User: What is the target, and where does the binder sit?

Advisor: It is an ATP-binding protein from an unclassified Synechococcus, possibly just one domain. The binder, a nanobody, covers a site made of helix, strands and loops. Every structure and effect on binding here comes from computation, not experiment.

User: Here is the target: MRDSIGGKELGSIEAPASMDQWDHFIDFATEHIHRVIADESRAYKLKLAYEELISNIIRAANANKSVADKDAKLAVSLMLRNEDGEPWLVLRTSDTGIQFNPNFNQGPPFDTNQPVHERKIGGLGIFLIEQSVDKVSYDWINGNNVYELCMACNPEVVKQP

And the starting nanobody, numbered sequentially rather than by an antibody scheme: DVQLVESGGGVVQPGGSLRLSCVASGYSISKLYMGWYRQAPGKEREKVAHILAYDFTSYADSAKGRFTISRDESKNTVYLQMNSLRPEDTAAYYCRAVRLRTNVAYWGQGTLVTVSS

Co-folded model of the target and the binder:
């Protein structure tokens, strides 16, 4: 029985924060998600939130490459953790890019001073991540952006008649 | 369809041990979220323990340190080892399986555990 605060690590990957690593990042997580999240719809939502998050991190890492050698790194880990006797899947990312706090849990953006299409694109992506998972958080730790997406593995039981 | 058959229940004195077994058929337990629940007379059914992929386990507070859930994929069987049994552990114990990717739940018929002096 594992009962540590760190939980059980299922796997991890680290690679440059670039689109040419996309399949590696996505394939890494997909297998683990489907093995522990019982509900297919919830597993798909977590996968989409993860894809959106990775896409945002990669875009941010590459946005200001006026200098030839930018090599931000992206690390992703998945772990299982017990909370109140229930198993949770925790997907954690850590990247060395420019600090960016998405201000999770603030509700949809409503800054009317920005063009609508810019507000909707940026704010909609963050909002969709928030709506797709059970918990989400951001921290700045040791020079890295650290994001966590958390999903209860089996939050609901449907009794079969 | 998944079918679950529990066994191993019985009458035991306080401080004793029992090992429950749940044999699954119709589907591999490697693709099931498995657990044990119990229901004492007049009470709601409550979680005891779960086991999922990677042999990751979780326990209700009442079971921690005394009960151990495990599985044997070659026998398509999930176990609950119950040690240091107490009268309040008296209940019908049910095996539950949830089919991954569909969230469809199945229950066994239950096995009775009685802990009395």
């Amino acid at each position: 029985m594992r009962d540590s605060i760190g939980g059980k690590e299922l796997g991890s990957i680290e690679a440059p924060a670039s689109m040419d690593q996309w399949d590696h990042f996505i394939d890494f997580a997909t297998e683990h998600i489907h093995r522990v999240i019982a509900d297919e719809s919830r597993a798909y939502k977590l996968k989409l939130a993860y894809e959106e998050l990775i896409s945002n991190i990669i875009r941010a890492a590459n946005a200001n490459k006026s200098v030839a050698d930018k090599d931000a790194k992206l690390a992703v880990s998945l772990m299982l953790r017990n909370e109140d006797g229930e198993p949770w899947l925790v997907l954690r990312t850590s990247d060395t890019g420019i600090q960016f706090n998405p201000n999770f849990n603030q509700g949809p953006p409503f800054d009317t001073n920005q063009p609508v299409h810019e507000r909707k694109i940026g704010g909609l992506g963050i909002f969709l991540i928030e709506q797709s998972v059970d918990k989400v958080s951001y921290d700045w730790i040791n020079g890295n952006n650290v994001y966590e997406l958390c999903m209860a593995c089996n939050p609901e039981v449907v009794k079969q008649p | 369809d998944v079918q679950l058959v529990e066994s191993g229940g019985g009458v035991v004195q306080p401080g004793g041990s029992l090992r429950l077994s749940c044999v699954a058929s119709g589907y591999s337990i490697s693709k099931l979220y498995m657990g044990w629940y119990r229901q004492a007379p007049g009470k709601e059914r409550e979680k005891v323990a779960h086991i999922l992929a990677y042999d990751f386990t979780s326990y209700a507070d009442s079971a921690k340190g005394r009960f151990t859930i495990s599985r044997d994929e070659s026998k398509n069987t999930v176990y609950l080892q119950m040690n240091s049994l107490r009268p309040e552990d008296t209940a019908a114990y049910y095996c539950r399986a949830v089919r991954l990717r569909t969230n469809v739940a199945y229950w066994g018929q239950g096995t009775l555990v009685t802990v009395s002096s």

Tell me whether Leu52His/Leu100Ile affects how the binder binds the target.

Advisor: It seems to: predicted binding weakens sharply, and no reliable pose emerges. Originally, Leu52 in CDR2 lies against target Pro87 and Cys153, and Leu100 in CDR3 against target Arg35 and Ala38. Polar histidine may suit its greasy patch poorly, but this trial cannot separate the substitutions.

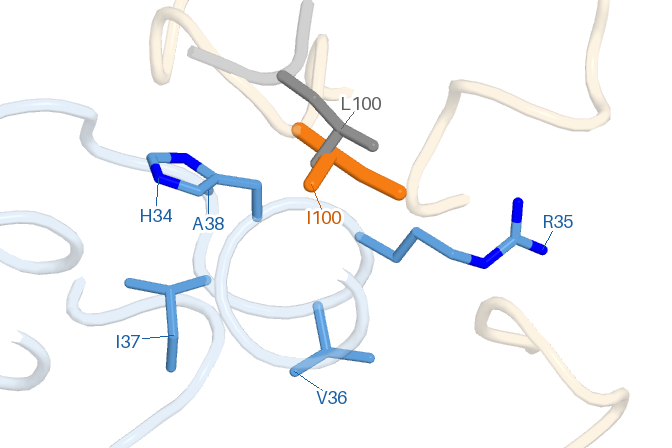
Leu100Ile near target Arg35 and Ala38, with the old side chain gray, the new orange and the target blue. Here and below, any dashes link polar atoms that lie close in one sampled model; only those that persist from model to model count as bonds in the text.

User: Does Ala53Leu/Val104Asp hurt binding?

Advisor: Yes, badly, in the prediction, leaving the pose uncertain. Ala53 rests against target Arg35, where leucine may not fit. Val104 has no consistent contact, though an added charge could still matter.

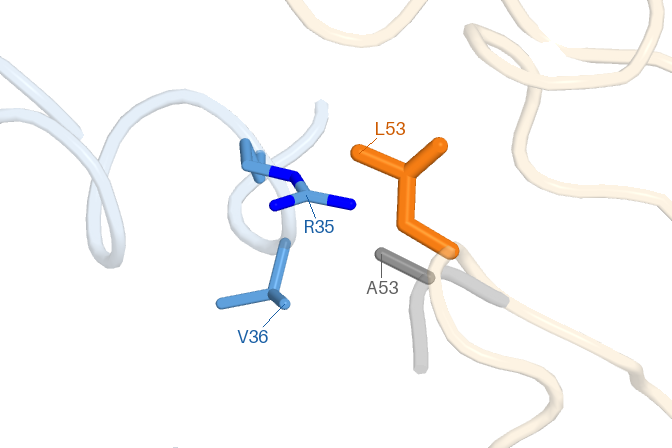
Ala53Leu overlaid on the earlier pose, by target Arg35 and Val36.

User: Does Tyr33Ile/Ser58Thr make it a weaker binder?

Advisor: Not weaker; predicted to be stronger, in fact. Thr58 keeps serine's hydrogen bond to the target's Gly85 backbone and, probably through its extra methyl, nestles against that residue, Asn82, Glu86 and Pro87. In CDR1, Ile33 retains target Cys153 but gives up tyrosine's contacts with Pro87 and Asn154. Both substitutions enter the parent sequence, the best design so far.

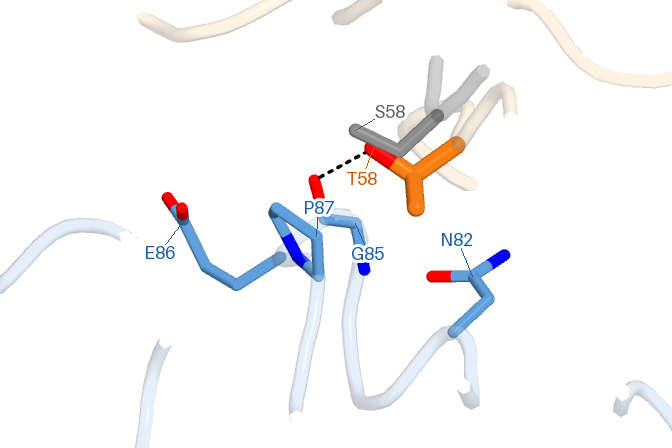
Ser58Thr beside target Asn82, Gly85, Glu86 and Pro87.

User: Does Tyr59Gly/Leu100Pro affect binding?

Advisor: It seems to: modelled binding falls steeply, with no dependable pose. Tyr59 only grazes the target, while Leu100 meets target Arg35 and Ala38. Flexible glycine or rigid proline could each distort its loop.

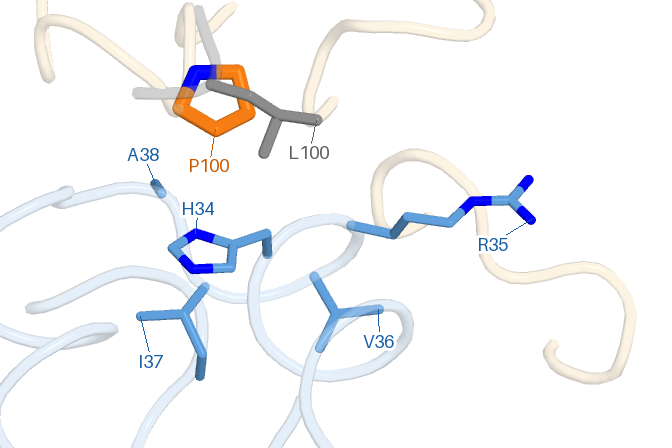
Leu100Pro overlaid on the earlier pose, near target Arg35 and Ala38.

User: Does Tyr59Phe/Tyr106Phe hurt?

Advisor: No, predicted binding is essentially unchanged. Phe59 gains a backbone hydrogen bond with target Gly85, while position 106 loses its faint touch on target Pro161. Neither hydroxyl appears important. The parent sequence stays.

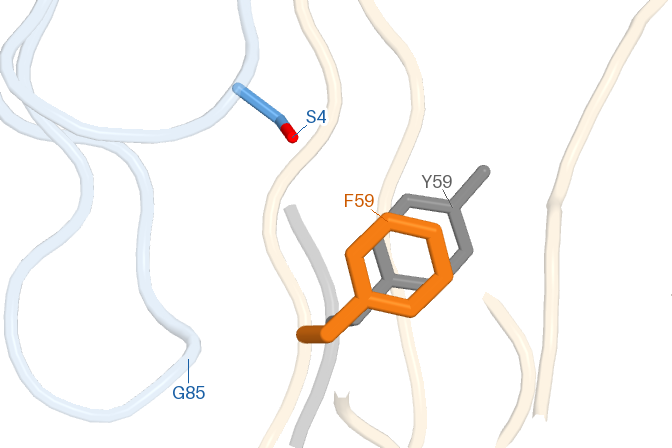
Tyr59Phe with target Ser4 and Gly85.

User: Might Tyr54Arg make the binder weaker?

Advisor: Yes, far weaker by prediction, with no trustworthy pose. Tyr54 in CDR2 sits among target Leu10, His32, Arg35 and Val36, hydrogen-bonding to His32 and, through its backbone, to target Lys8. Arginine loses the ring and would put positive charge near target Arg35.

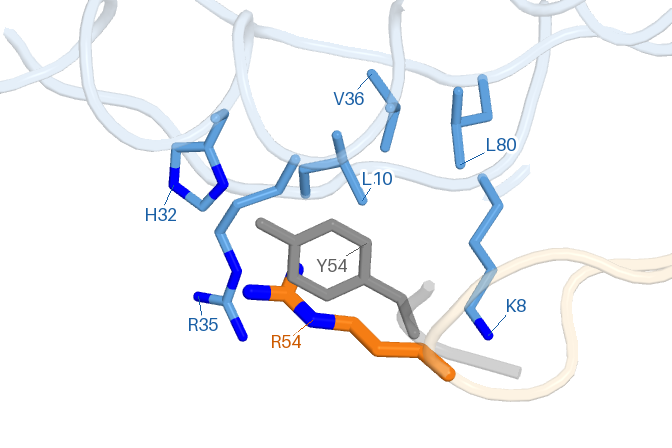
Tyr54Arg among target Lys8, Leu10, His32, Arg35 and Val36.

User: Tell me whether Phe56Asn affects binding.

Advisor: It seems to: computed binding drops heavily, and the pose is unresolved. Phe56 covers target Lys8, Leu80, Arg81 and Pro87. Small, polar asparagine probably cannot replace that broad nonpolar face.

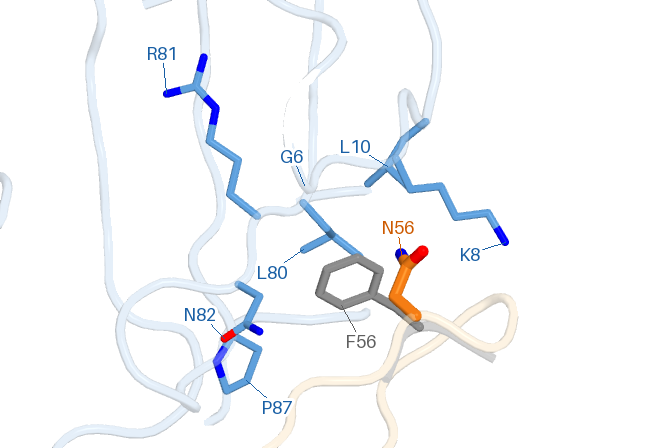
Phe56Asn overlaid on the earlier pose, by target Lys8, Leu80, Arg81 and Pro87.

User: Does Tyr54Phe hurt binding?

Advisor: Yes, the predicted loss is large, and no convincing pose remains. Only the hydroxyl goes, which suggests that the ring needs its hydrogen bond to target His32.

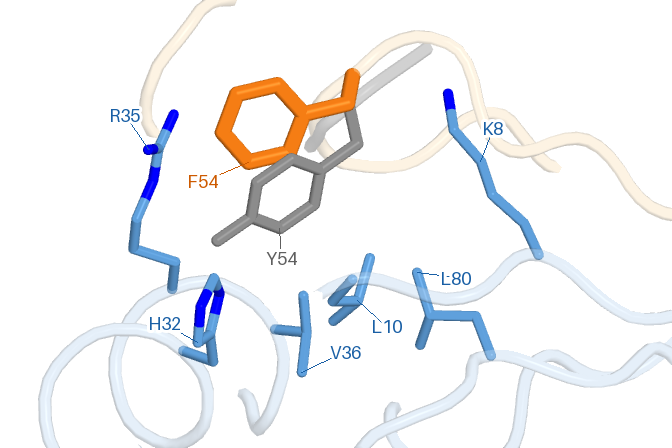
Tyr54Phe overlaid on the earlier pose, near target Leu10, His32 and Val36.

User: Is the binder weaker with Arg101Gly/Val104Glu?

Advisor: No, it is predicted to be stronger. Gly101 gives up arginine's salt bridge to target Glu40 and contact with His34, yet keeps the backbone hydrogen bonds to target Ala38 and Glu40. Glu104 loses valine's contact with target Pro161, while binder Leu100 gains target Val36. These contacts don't readily explain the improvement. The parent sequence takes both substitutions.

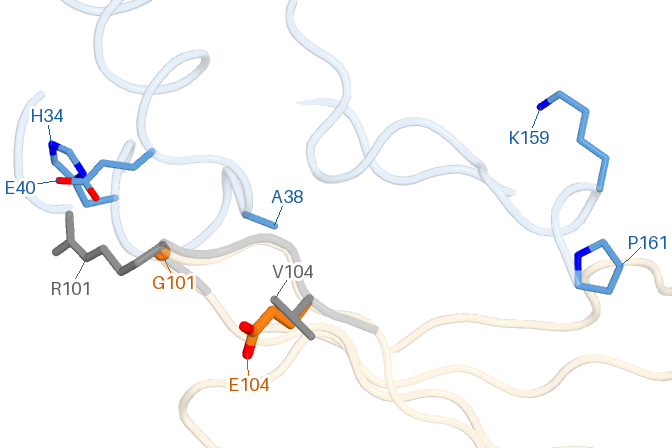
Arg101Gly/Val104Glu with target His34, Ala38, Glu40 and Pro161.

User: Does Thr58Ile/Val98Thr affect binding?

Advisor: It seems to: predicted binding weakens greatly. Ile58 touches the same residues as threonine but has no hydroxyl to bond with target Gly85, and binder Lys47 and His50 lose their hydrogen bonds to that loop. Thr98 also drops valine's contact with target Asn154, so either substitution may contribute.

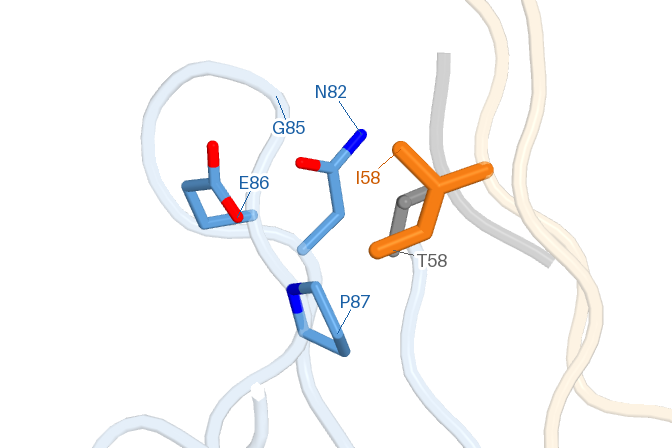
Thr58Ile beside target Asn82, Gly85, Glu86 and Pro87.

User: Does Arg99Thr hurt?

Advisor: No, modelled binding holds about level. Either residue merely brushes target Ala38. The parent sequence keeps arginine.

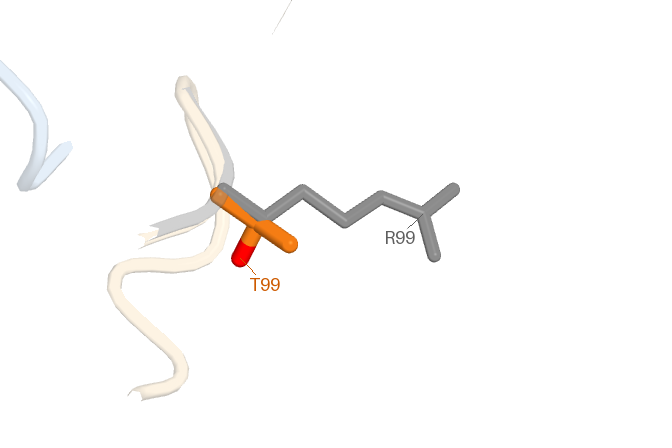
Arg99Thr, with no target residue close enough to draw.

User: Would Lys31Asp make it a weaker binder?

Advisor: Not weaker, just equivalent in the prediction. This CDR1 position makes no lasting target contact with either charge, and the parent sequence stands.

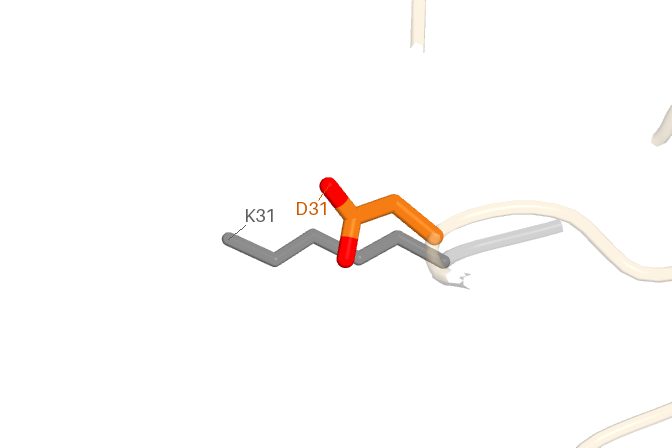
Lys31Asp, with no target residue near enough to show.

User: Tell me whether Tyr54Gln/Thr102Ile affects binding.

Advisor: It seems to: computed binding is much poorer, and the pose shifts. Gln54 holds only target Lys8, losing tyrosine's contacts with Leu10, His32, Arg35 and Val36. Ile102 leans on target Ala38 and Asp39, where threonine only skimmed Ala38. The missing tyrosine is the likelier cause.

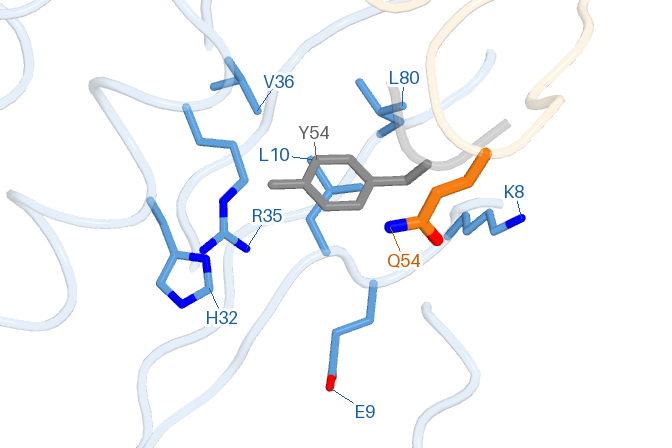
Tyr54Gln among target Lys8, Leu10, His32, Arg35 and Val36.

User: Does Thr58Ser/Gly101Arg hurt binding?

Advisor: Yes, severely, by prediction. Ser58 still bonds to target Gly85 but loses threonine's snug fit against that residue, Glu86 and Pro87. Arg101 regains target His34, but lacks glycine's backbone bond to target Glu40 and forms no salt bridge. Either reversion could be responsible.

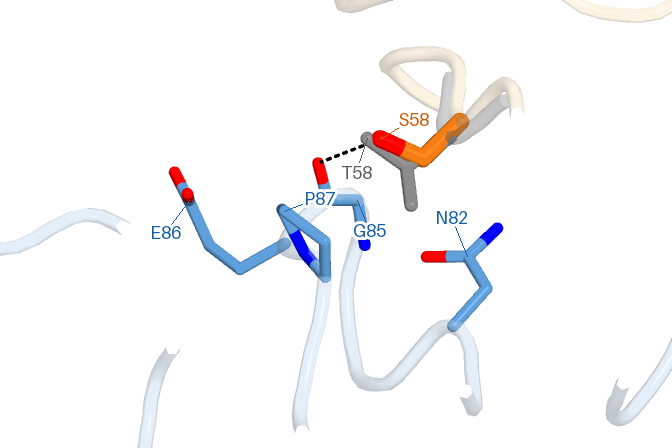
Thr58Ser beside target Asn82, Gly85, Glu86 and Pro87.

User: Is Leu100Ile/Gly101Tyr a weaker binder?

Advisor: No, it is predicted to be equivalent, so the parent sequence stays. Ile100 keeps target Ala38 but loses Arg35 and Val36. Tyr101 preserves both backbone bonds and adds a hydrogen bond to target Glu40, perhaps compensating. Isoleucine's tolerance here casts suspicion on Leu52His in the first trial, though the backgrounds differ.

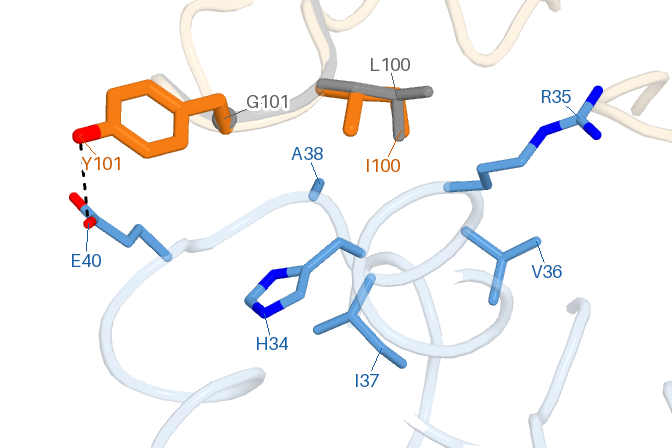
Leu100Ile/Gly101Tyr with target Arg35, Val36, Ala38 and Glu40.

User: Does Leu52Gly/Tyr54Gln affect binding?

Advisor: It seems to: predicted binding falls sharply, without a credible pose. Glycine removes the side chain lying against target Val36 and Pro87, and glutamine removes the ring beside target His32. Together they probably strip much of CDR2's nonpolar surface.

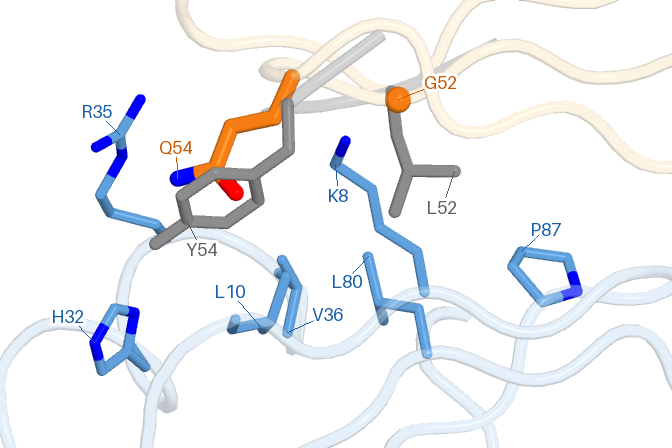
Leu52Gly/Tyr54Gln overlaid on the earlier pose, near target His32, Val36 and Pro87.

User: Does Asn103Ala hurt binding?

Advisor: No, it is predicted to help. Ala103 stays against target Ala38 and Asp39, though asparagine's backbone bond to Ala38 disappears. Elsewhere, binder His50 gains a hydrogen bond to target Asn154, Arg96 reaches target Val157, and Val98 moves from target Asn154 to Pro155. The smaller side chain may let the binder settle against that loop. Ala103 joins the parent sequence.

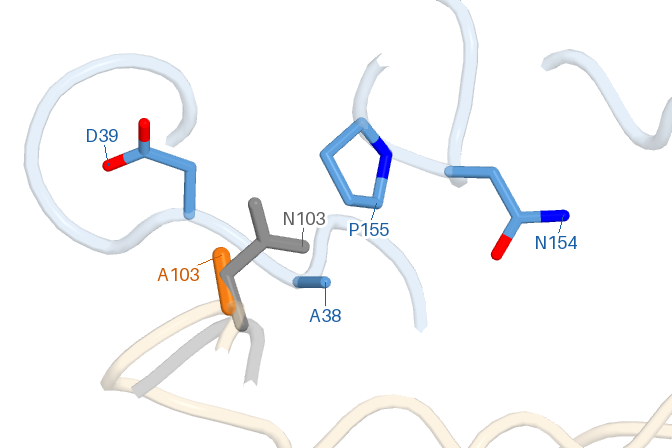
Asn103Ala with target Ala38, Asp39, Asn154 and Pro155.

User: Might Ile33Leu/Tyr54Asn make the binder weaker?

Advisor: Yes, much weaker in the model, with no settled pose. Ile33 touches target Cys153 and Asn154, where leucine's different branching might matter. Asparagine is more suspect, probably being too short to span target Leu10, His32 and Val36 as tyrosine does.

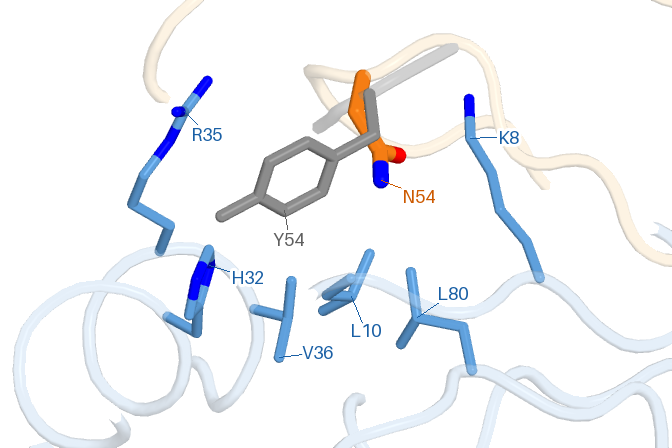
Tyr54Asn overlaid on the earlier pose, near target Leu10, His32 and Val36.

User: Which design is best overall?

Advisor: The one carrying Tyr33Ile/Ser58Thr/Arg101Gly/Asn103Ala/Val104Glu, predicted to bind far better than the start, with a confidently modelled interface: DVQLVESGGGVVQPGGSLRLSCVASGYSISKLIMGWYRQAPGKEREKVAHILAYDFTTYADSAKGRFTISRDESKNTVYLQMNSLRPEDTAAYYCRAVRLGTAEAYWGQGTLVTVSS

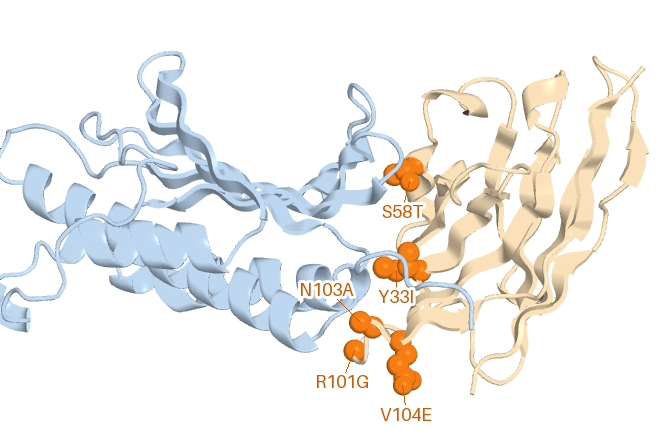
The final complex, target pale blue and binder pale orange, with side chains that differ from the start as orange spheres.

User: What does this target want from a binder?

Advisor: The predictions favor an interface centered on CDR2: Tyr54, with both ring and hydroxyl, at target His32, and Phe56's nonpolar face over target Leu80 and Pro87. Paired substitutions suggest keeping Leu52 hydrophobic, Ala53 small, and threonine at 58, offering both a hydroxyl and a methyl to the target's Gly85 loop. Nearby, framework Lys47 forms a salt bridge with target Glu86.

In CDR3, they favor an aliphatic residue at 100, backbone hydrogen bonds from 101 to target Ala38 and Glu40, which glycine or tyrosine can supply, and a small alanine at 103. Ile33 and Glu104 arrive only with partners, so their own value is uncertain, while positions 31 and 99 look tolerant.

They argue most clearly against replacing Tyr54, even with phenylalanine, or making position 56 small and polar. More tentatively, they disfavor glycine at 52 or 59, proline at 100, and losing the hydroxyl at 58.